Interviewer: The only tryptophan of the bacterial mRNA interferase RelE sits in a helix at our binding site. RelE is the target, and the binder is a minibinder of 87 residues.

The target sequence is: MHGLAFLPEALAEWNALDKGVRSQFRKALEKRLKSPVVESARLRGDLRECFKIKLQSSGHRLVYTIENDQLVVIVVAIGKRDNLAVYKASTKRLS

The starting binder is: SMEELLEKAIPKLKELKEKNMYEVLSVSLQWVYYPKDGRLYLDIIFKVRSKKKGKKRPIYFIIPIPGKSYEEVEEILREYLKEILAQ

The two are predicted to dock like this:
Amino acid sequence: MHGLAFLPEALAEWNALDKGVRSQFRKALEKRLKSPVVESARLRGDLRECFKIKLQSSGHRLVYTIENDQLVVIVVAIGKRDNLAVYKASTKRLS
Amino acid sequence: SMEELLEKAIPKLKELKEKNMYEVLSVSLQWVYYPKDGRLYLDIIFKVRSKKKGKKRPIYFIIPIPGKSYEEVEEILREYLKEILAQ
Repeated sequence: MHGLAFLPEALAEWNALDKGVRSQFRKALEKRLKSPVVESARLRGDLRECFKIKLQSSGHRLVYTIENDQLVVIVVAIGKRDNLAVYKASTKRLS
Repeated sequence: SMEELLEKAIPKLKELKEKNMYEVLSVSLQWVYYPKDGRLYLDIIFKVRSKKKGKKRPIYFIIPIPGKSYEEVEEILREYLKEILAQ
């Protein structure tokens, strides 16, 4: 099972979430930590090393990458479904 | 040192430190409410830096501790320091 970590900007976004949304993401992340490579959730292009989690009820999205040699899932960005903001942020934070 | 205490109290970070993968930069505590549990958790937040070449940004490991107060966590950490200093 992988460990869970956050980029600094992602931790700030995590702490700013509504409590219900944060609880939903934590539950979803617990599931992903058991098997974090989910091909249907893989992003494309510059973010092809990343995966997303979508919360259908709130419209929030979370982007993570995997540090395989350390068995760690690193949360890169969290945000509402809104233009390409979460993906643009992810590209910037990983560059 | 705080790093030594983390090695004894935090099994996951001990595993990562044994693999020589991370340097611990700081530790902090934060209350976080989880509505589905109906509980407050005390998150232990470790700011770390990978020792892997080319990985210079810090990242944060979070260990949520249900049912613990600041005083309880602080006591656990202090007890491990006593064990180290008694040698």

What are your answers based on?

Designer: Every structure and outcome here is computed from a model of the interface, and none is measured. Each variant is compared with the incumbent, the best design so far.

Interviewer: Would the Y22N variant be expected to bind less well than the starting design?

Designer: Yes, weaker binding is predicted. Tyr22, in the binder's first strand, lies against target Gln70 and hydrogen-bonds to it. Asparagine is shorter and has no ring, so it may lose that contact, but the variant has no reliable pose to confirm this.

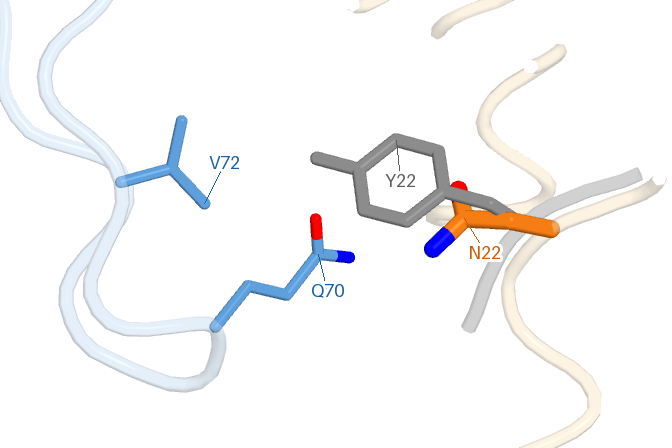
Y22N is overlaid on the earlier pose near target Gln70 and Val72, with the old side chain gray, the new one orange and target residues blue. Only one of the repeated predictions is pictured each time, with dashes for its possible hydrogen bonds; only those that persist from model to model count as bonds in the text.

Interviewer: Is Q30A likely to be harmful to binding?

Designer: Yes, likely harmful. Binder Gln30, also in the first strand, only grazes target Asn15. Alanine removes its reach and its polar amide, but so faint a contact hardly explains the loss, and the variant's placement is uncertain.

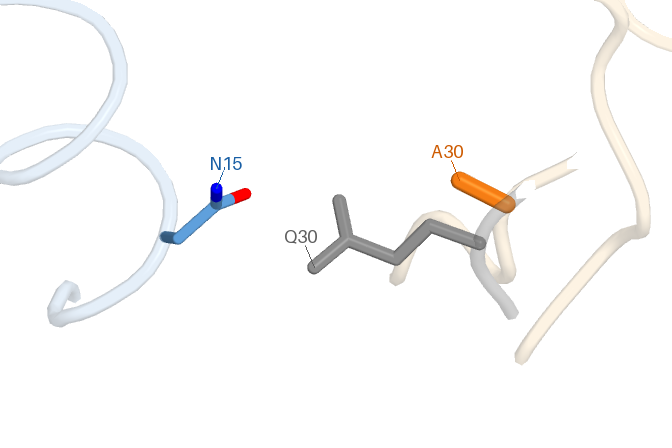
Q30A is overlaid on the earlier pose beside target Asn15.

Interviewer: How would you describe the impact of V32Q on binding?

Designer: Positive, most likely. Val32, in the binder's first strand, scarcely reaches target Arg22, whereas glutamine rests against it and forms a hydrogen bond. A longer side chain with an amide oxygen seems to suit the arginine's hydrogen-bond donors. V32Q is carried forward.

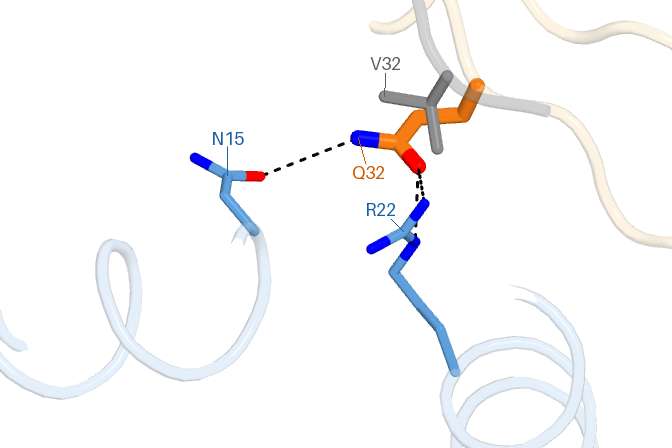
V32Q is shown with target Asn15 and Arg22.

Interviewer: What happens to binding when the binder carries K52L?

Designer: Binding probably stays level. Lys52, in a binder loop, forms salt bridges with target Glu67 and Asp69, while leucine makes no lasting contact. Those bridges may be worth little, as is common where water competes for the charges. The incumbent stays.

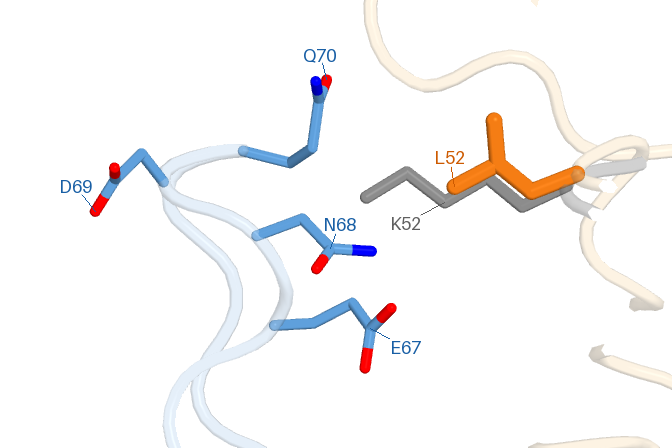
K52L is shown with target Glu67, Asn68, Asp69 and Gln70.

Interviewer: Would one expect the Y60V variant to bind less well than the incumbent?

Designer: Yes, weaker binding is expected. Tyr60, in the binder's third strand, pairs its backbone with target Phe6 and nestles against target Pro8 and Leu11. Valine could in principle keep the backbone bond, so losing the ring's broad surface is the likelier cause. The variant cannot be placed with confidence, however.

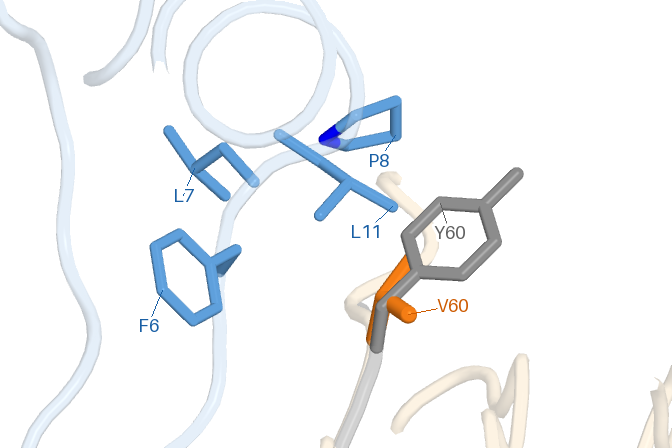
Y60V is shown with target Phe6, Leu7, Pro8 and Leu11.

Interviewer: Is R57L likely to harm binding?

Designer: Yes, it likely does. Arg57, in a binder loop, forms a salt bridge with target Glu9 and a hydrogen bond to the backbone of target Arg93. Leucine can make neither and loses touch with the target. Binder Ile59 gains contact with target Leu7, apparently too little to compensate.

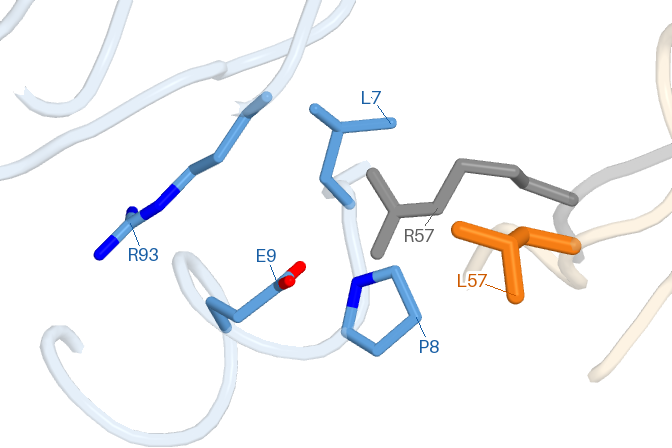
R57L is shown with target Leu7, Pro8, Glu9 and Arg93.

Interviewer: How would you describe the impact of I62L?

Designer: Positive, most likely. At this position in the binder's third strand, both residues pair backbones with target Leu4 and lean on target Phe6, so the contacts do not explain the gain. Leucine branches farther from the backbone and may fit the ring more comfortably. I62L joins V32Q in the incumbent.

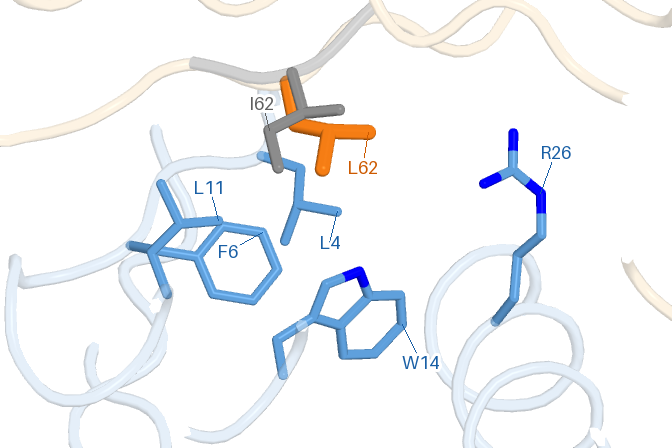
I62L is shown with target Leu4, Phe6, Leu11, Trp14 and Arg26.

Interviewer: What happens to binding with K52R?

Designer: It probably stays level. Arginine in this binder loop makes the same salt bridges to target Glu67 and Asp69 as lysine. Since leucine also makes little difference, the position looks tolerant. The incumbent keeps Lys52.

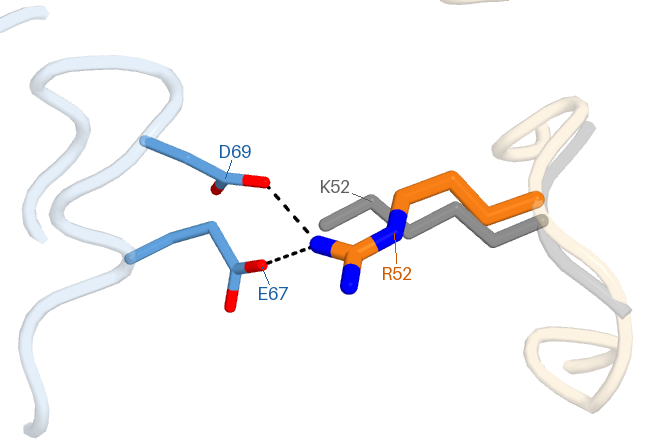
K52R is shown with target Glu67 and Asp69.

Interviewer: Would the Y41W variant be expected to bind less well than the incumbent?

Designer: No, comparable binding is predicted. Tyr41, in the binder's second strand, lies against target Arg26, and tryptophan does likewise. The larger ring seems to add nothing useful, and the edit is not kept.

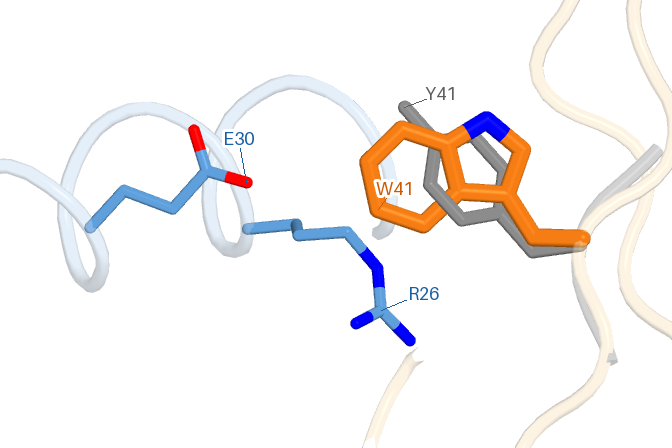
Y41W is shown with target Arg26 and Glu30.

Interviewer: Are Y22I and Y60N together likely to be harmful?

Designer: Yes, likely harmful. Binder Ile22 loses the tyrosine's contact with target Gln70, and neighbouring binder Met21 lets go of it too. Binder Asn60 keeps the backbone pairing with target Phe6, adds a hydrogen bond to that backbone and still touches target Leu11, but no longer Pro8. A contact also appears between binder Leu5 and target Leu33. Lost aromatic packing may outweigh these gains, though this variant cannot divide the blame between its edits.

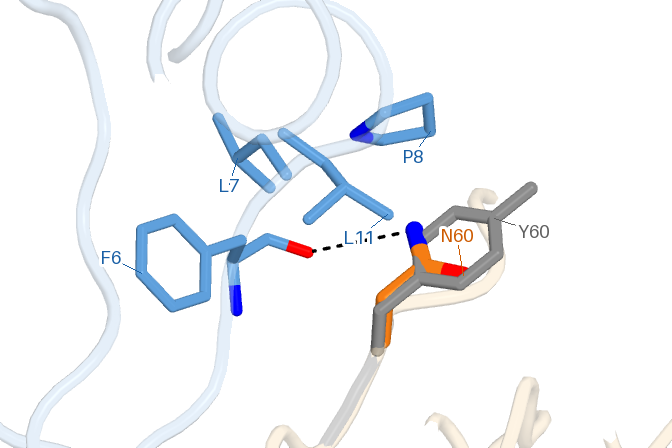
Y60N is shown with target Phe6, Leu7, Pro8 and Leu11.

Interviewer: How would you describe the combined impact of Q32I and I59Q?

Designer: Strongly negative, most likely. In the incumbent, binder Gln32 hydrogen-bonds to target Asn15 and Arg22, and Ile59, in the binder's third strand, sits against target Ala5. The edits put a nonpolar group at the polar contact and a polar group at the nonpolar one. Either mismatch could matter, and no dependable pose emerges to show what changes.

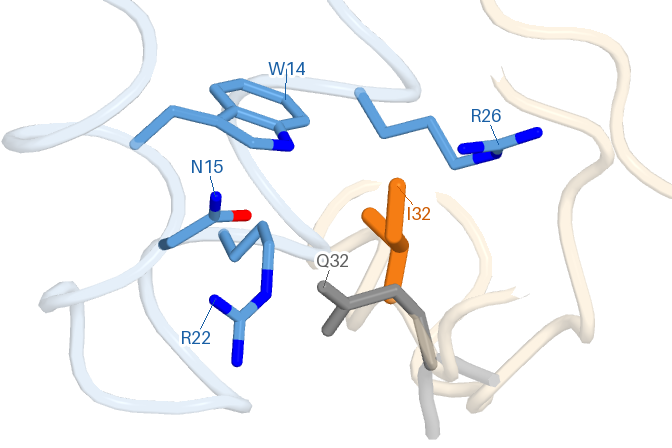
Q32I is overlaid on the earlier pose near target Trp14, Asn15, Arg22 and Arg26.

Interviewer: What happens to binding when the binder carries Y34F?

Designer: It probably stays level. Tyr34, in the binder's first strand, covers target Arg22, Ser23 and Arg26 and hydrogen-bonds to Arg26. Phenylalanine only brushes target Lys19, which binder Pro35 stops touching. Binder Lys55 gains a salt bridge with target Glu67, which might offset some of this, but the contacts do not fully explain the even result. Tyr34 stays.

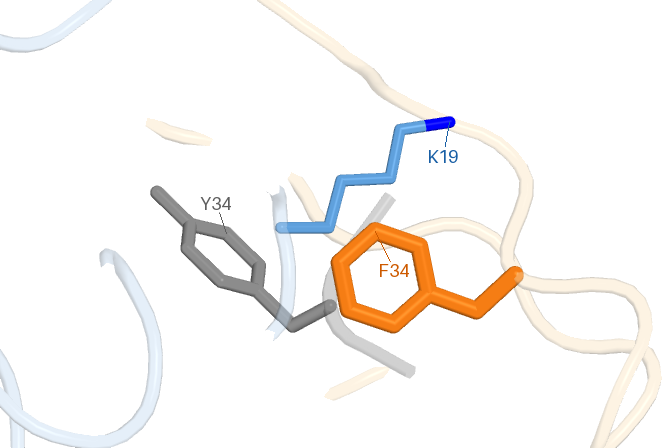
Y34F is shown near target Lys19, with the old binder overlaid on the new pose.

Interviewer: Would one expect the I59L variant to bind less well than the incumbent?

Designer: No, comparable binding is expected. Binder Ile59 touches target Ala5, while leucine reaches target Leu7 and Ile74 instead. That looks like an even trade within one hydrophobic patch, and the incumbent is unchanged.

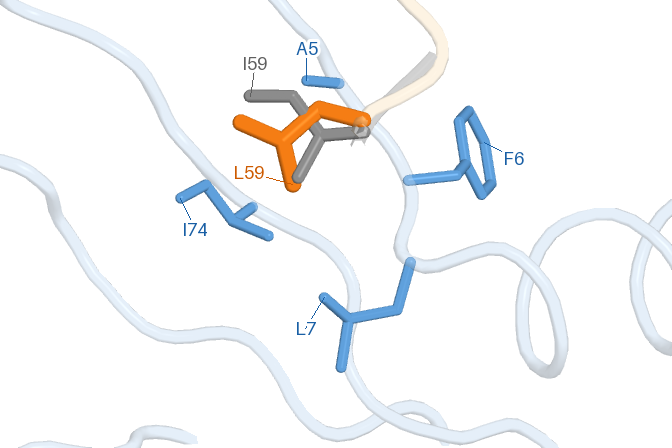
I59L is shown with target Ala5, Phe6, Leu7 and Ile74.

Interviewer: Are R39I and S69N together likely to harm binding?

Designer: No, they are likely beneficial, and by a large margin. Neither binder position, 39 in the second strand or 69 in a loop, holds a stable contact with the target before or after. Elsewhere, the backbone of binder Tyr33 gains a hydrogen bond to target Lys19, while binder Tyr34 gains contact with Lys19 and a hydrogen bond to target Arg22.

Against that, binder Met21 leaves target Gln70, binder Gln30 loses a hydrogen bond to target Asn15, and binder Gln32 no longer rests against target Arg22. The edits may act indirectly by adjusting how the sheet sits, and neither can be credited alone. Both are carried forward.

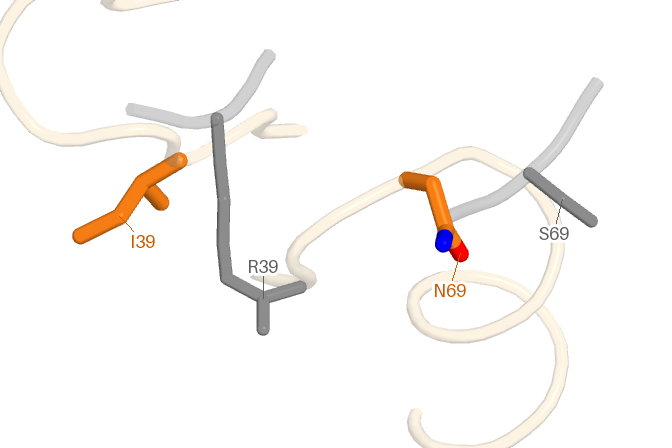
R39I and S69N are shown with no target residue near enough to draw.

Interviewer: How would you describe the impact of I59N with F61A?

Designer: Negative, most likely. In the binder's third strand, Ile59 meets target Ala5, and Phe61 covers target Ala5 and Val72. Asparagine only skims target Phe6, Leu7, Pro8 and Ile74, and alanine hardly reaches target Leu4 and Ala5. Binder Tyr34 also loses its packing against target Arg22. Poorer coverage of the hydrophobic patch is a plausible cause, with each edit's share unknown.

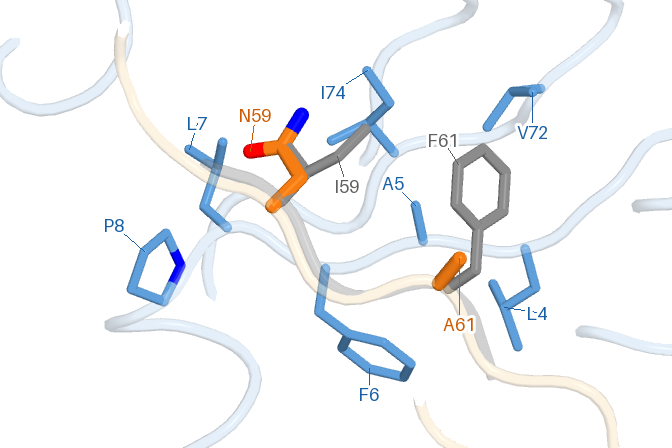
I59N and F61A are shown with target Leu4 through Pro8, Val72 and Ile74.

Interviewer: What happens to binding with Y41L?

Designer: It probably stays level. Binder Leu41 lies against target Arg26 as tyrosine does, although that arginine loses a hydrogen bond with binder Gln32 and its packing against binder Tyr34. With tryptophan also comparable, position 41 seems to accept various bulky side chains, aromatic or not. The edit is not kept.

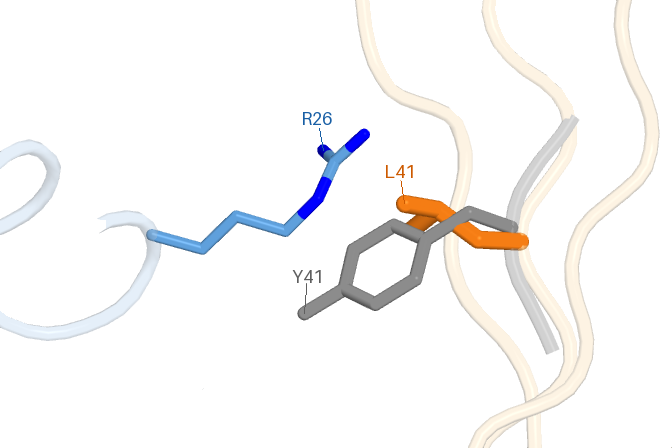
Y41L is shown with target Arg26.

Interviewer: Which design comes out best overall?

Designer: The one carrying V32Q, R39I, I62L and S69N. It is predicted to bind far better than the start, and its interface is modelled with confidence.

Its sequence is: SMEELLEKAIPKLKELKEKNMYEVLSVSLQWQYYPKDGILYLDIIFKVRSKKKGKKRPIYFLIPIPGKNYEEVEEILREYLKEILAQ

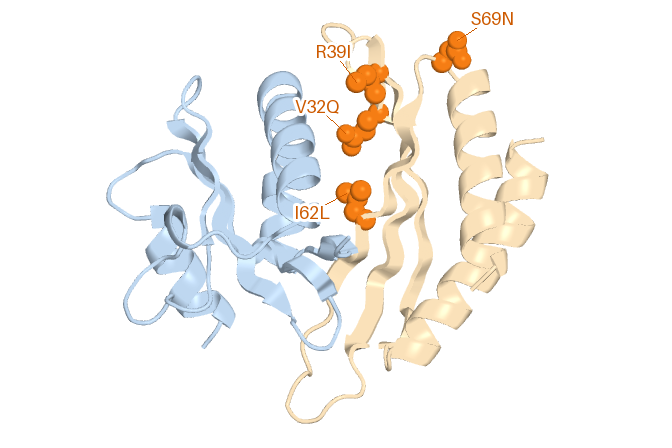
The whole final complex is shown with the target pale blue, the binder pale orange and the side chains that differ from the start as orange spheres.

Interviewer: So what does this target want from a binder?

Designer: The predictions favor a strand that pairs with the backbone of target Leu4 and Phe6 and covers the nearby nonpolar surface. On the binder, that means isoleucine or leucine at 59, the rings of Tyr60 and Phe61, and leucine over isoleucine at 62. Nearby, they favor binder Arg57 for target Glu9 and the Arg93 backbone, and binder Tyr22 for target Gln70.

Facing the target's helices, they favor glutamine at binder positions 30 and 32, the latter hydrogen-bonding to target Arg22 and Arg26. Binder Asp37 and Asp43 complement target Lys27 and Arg26, though no variant tests them. Binder Ile39 and Asn69 are favored as a pair, without direct contact, while positions 34, 41 and 52 tolerate the replacements tried.

The predictions argue against shrinking the binder's side chains at 22, 30 or 60, replacing Arg57 or Gln32 with a nonpolar residue, and making the hydrophobic strand smaller or more polar.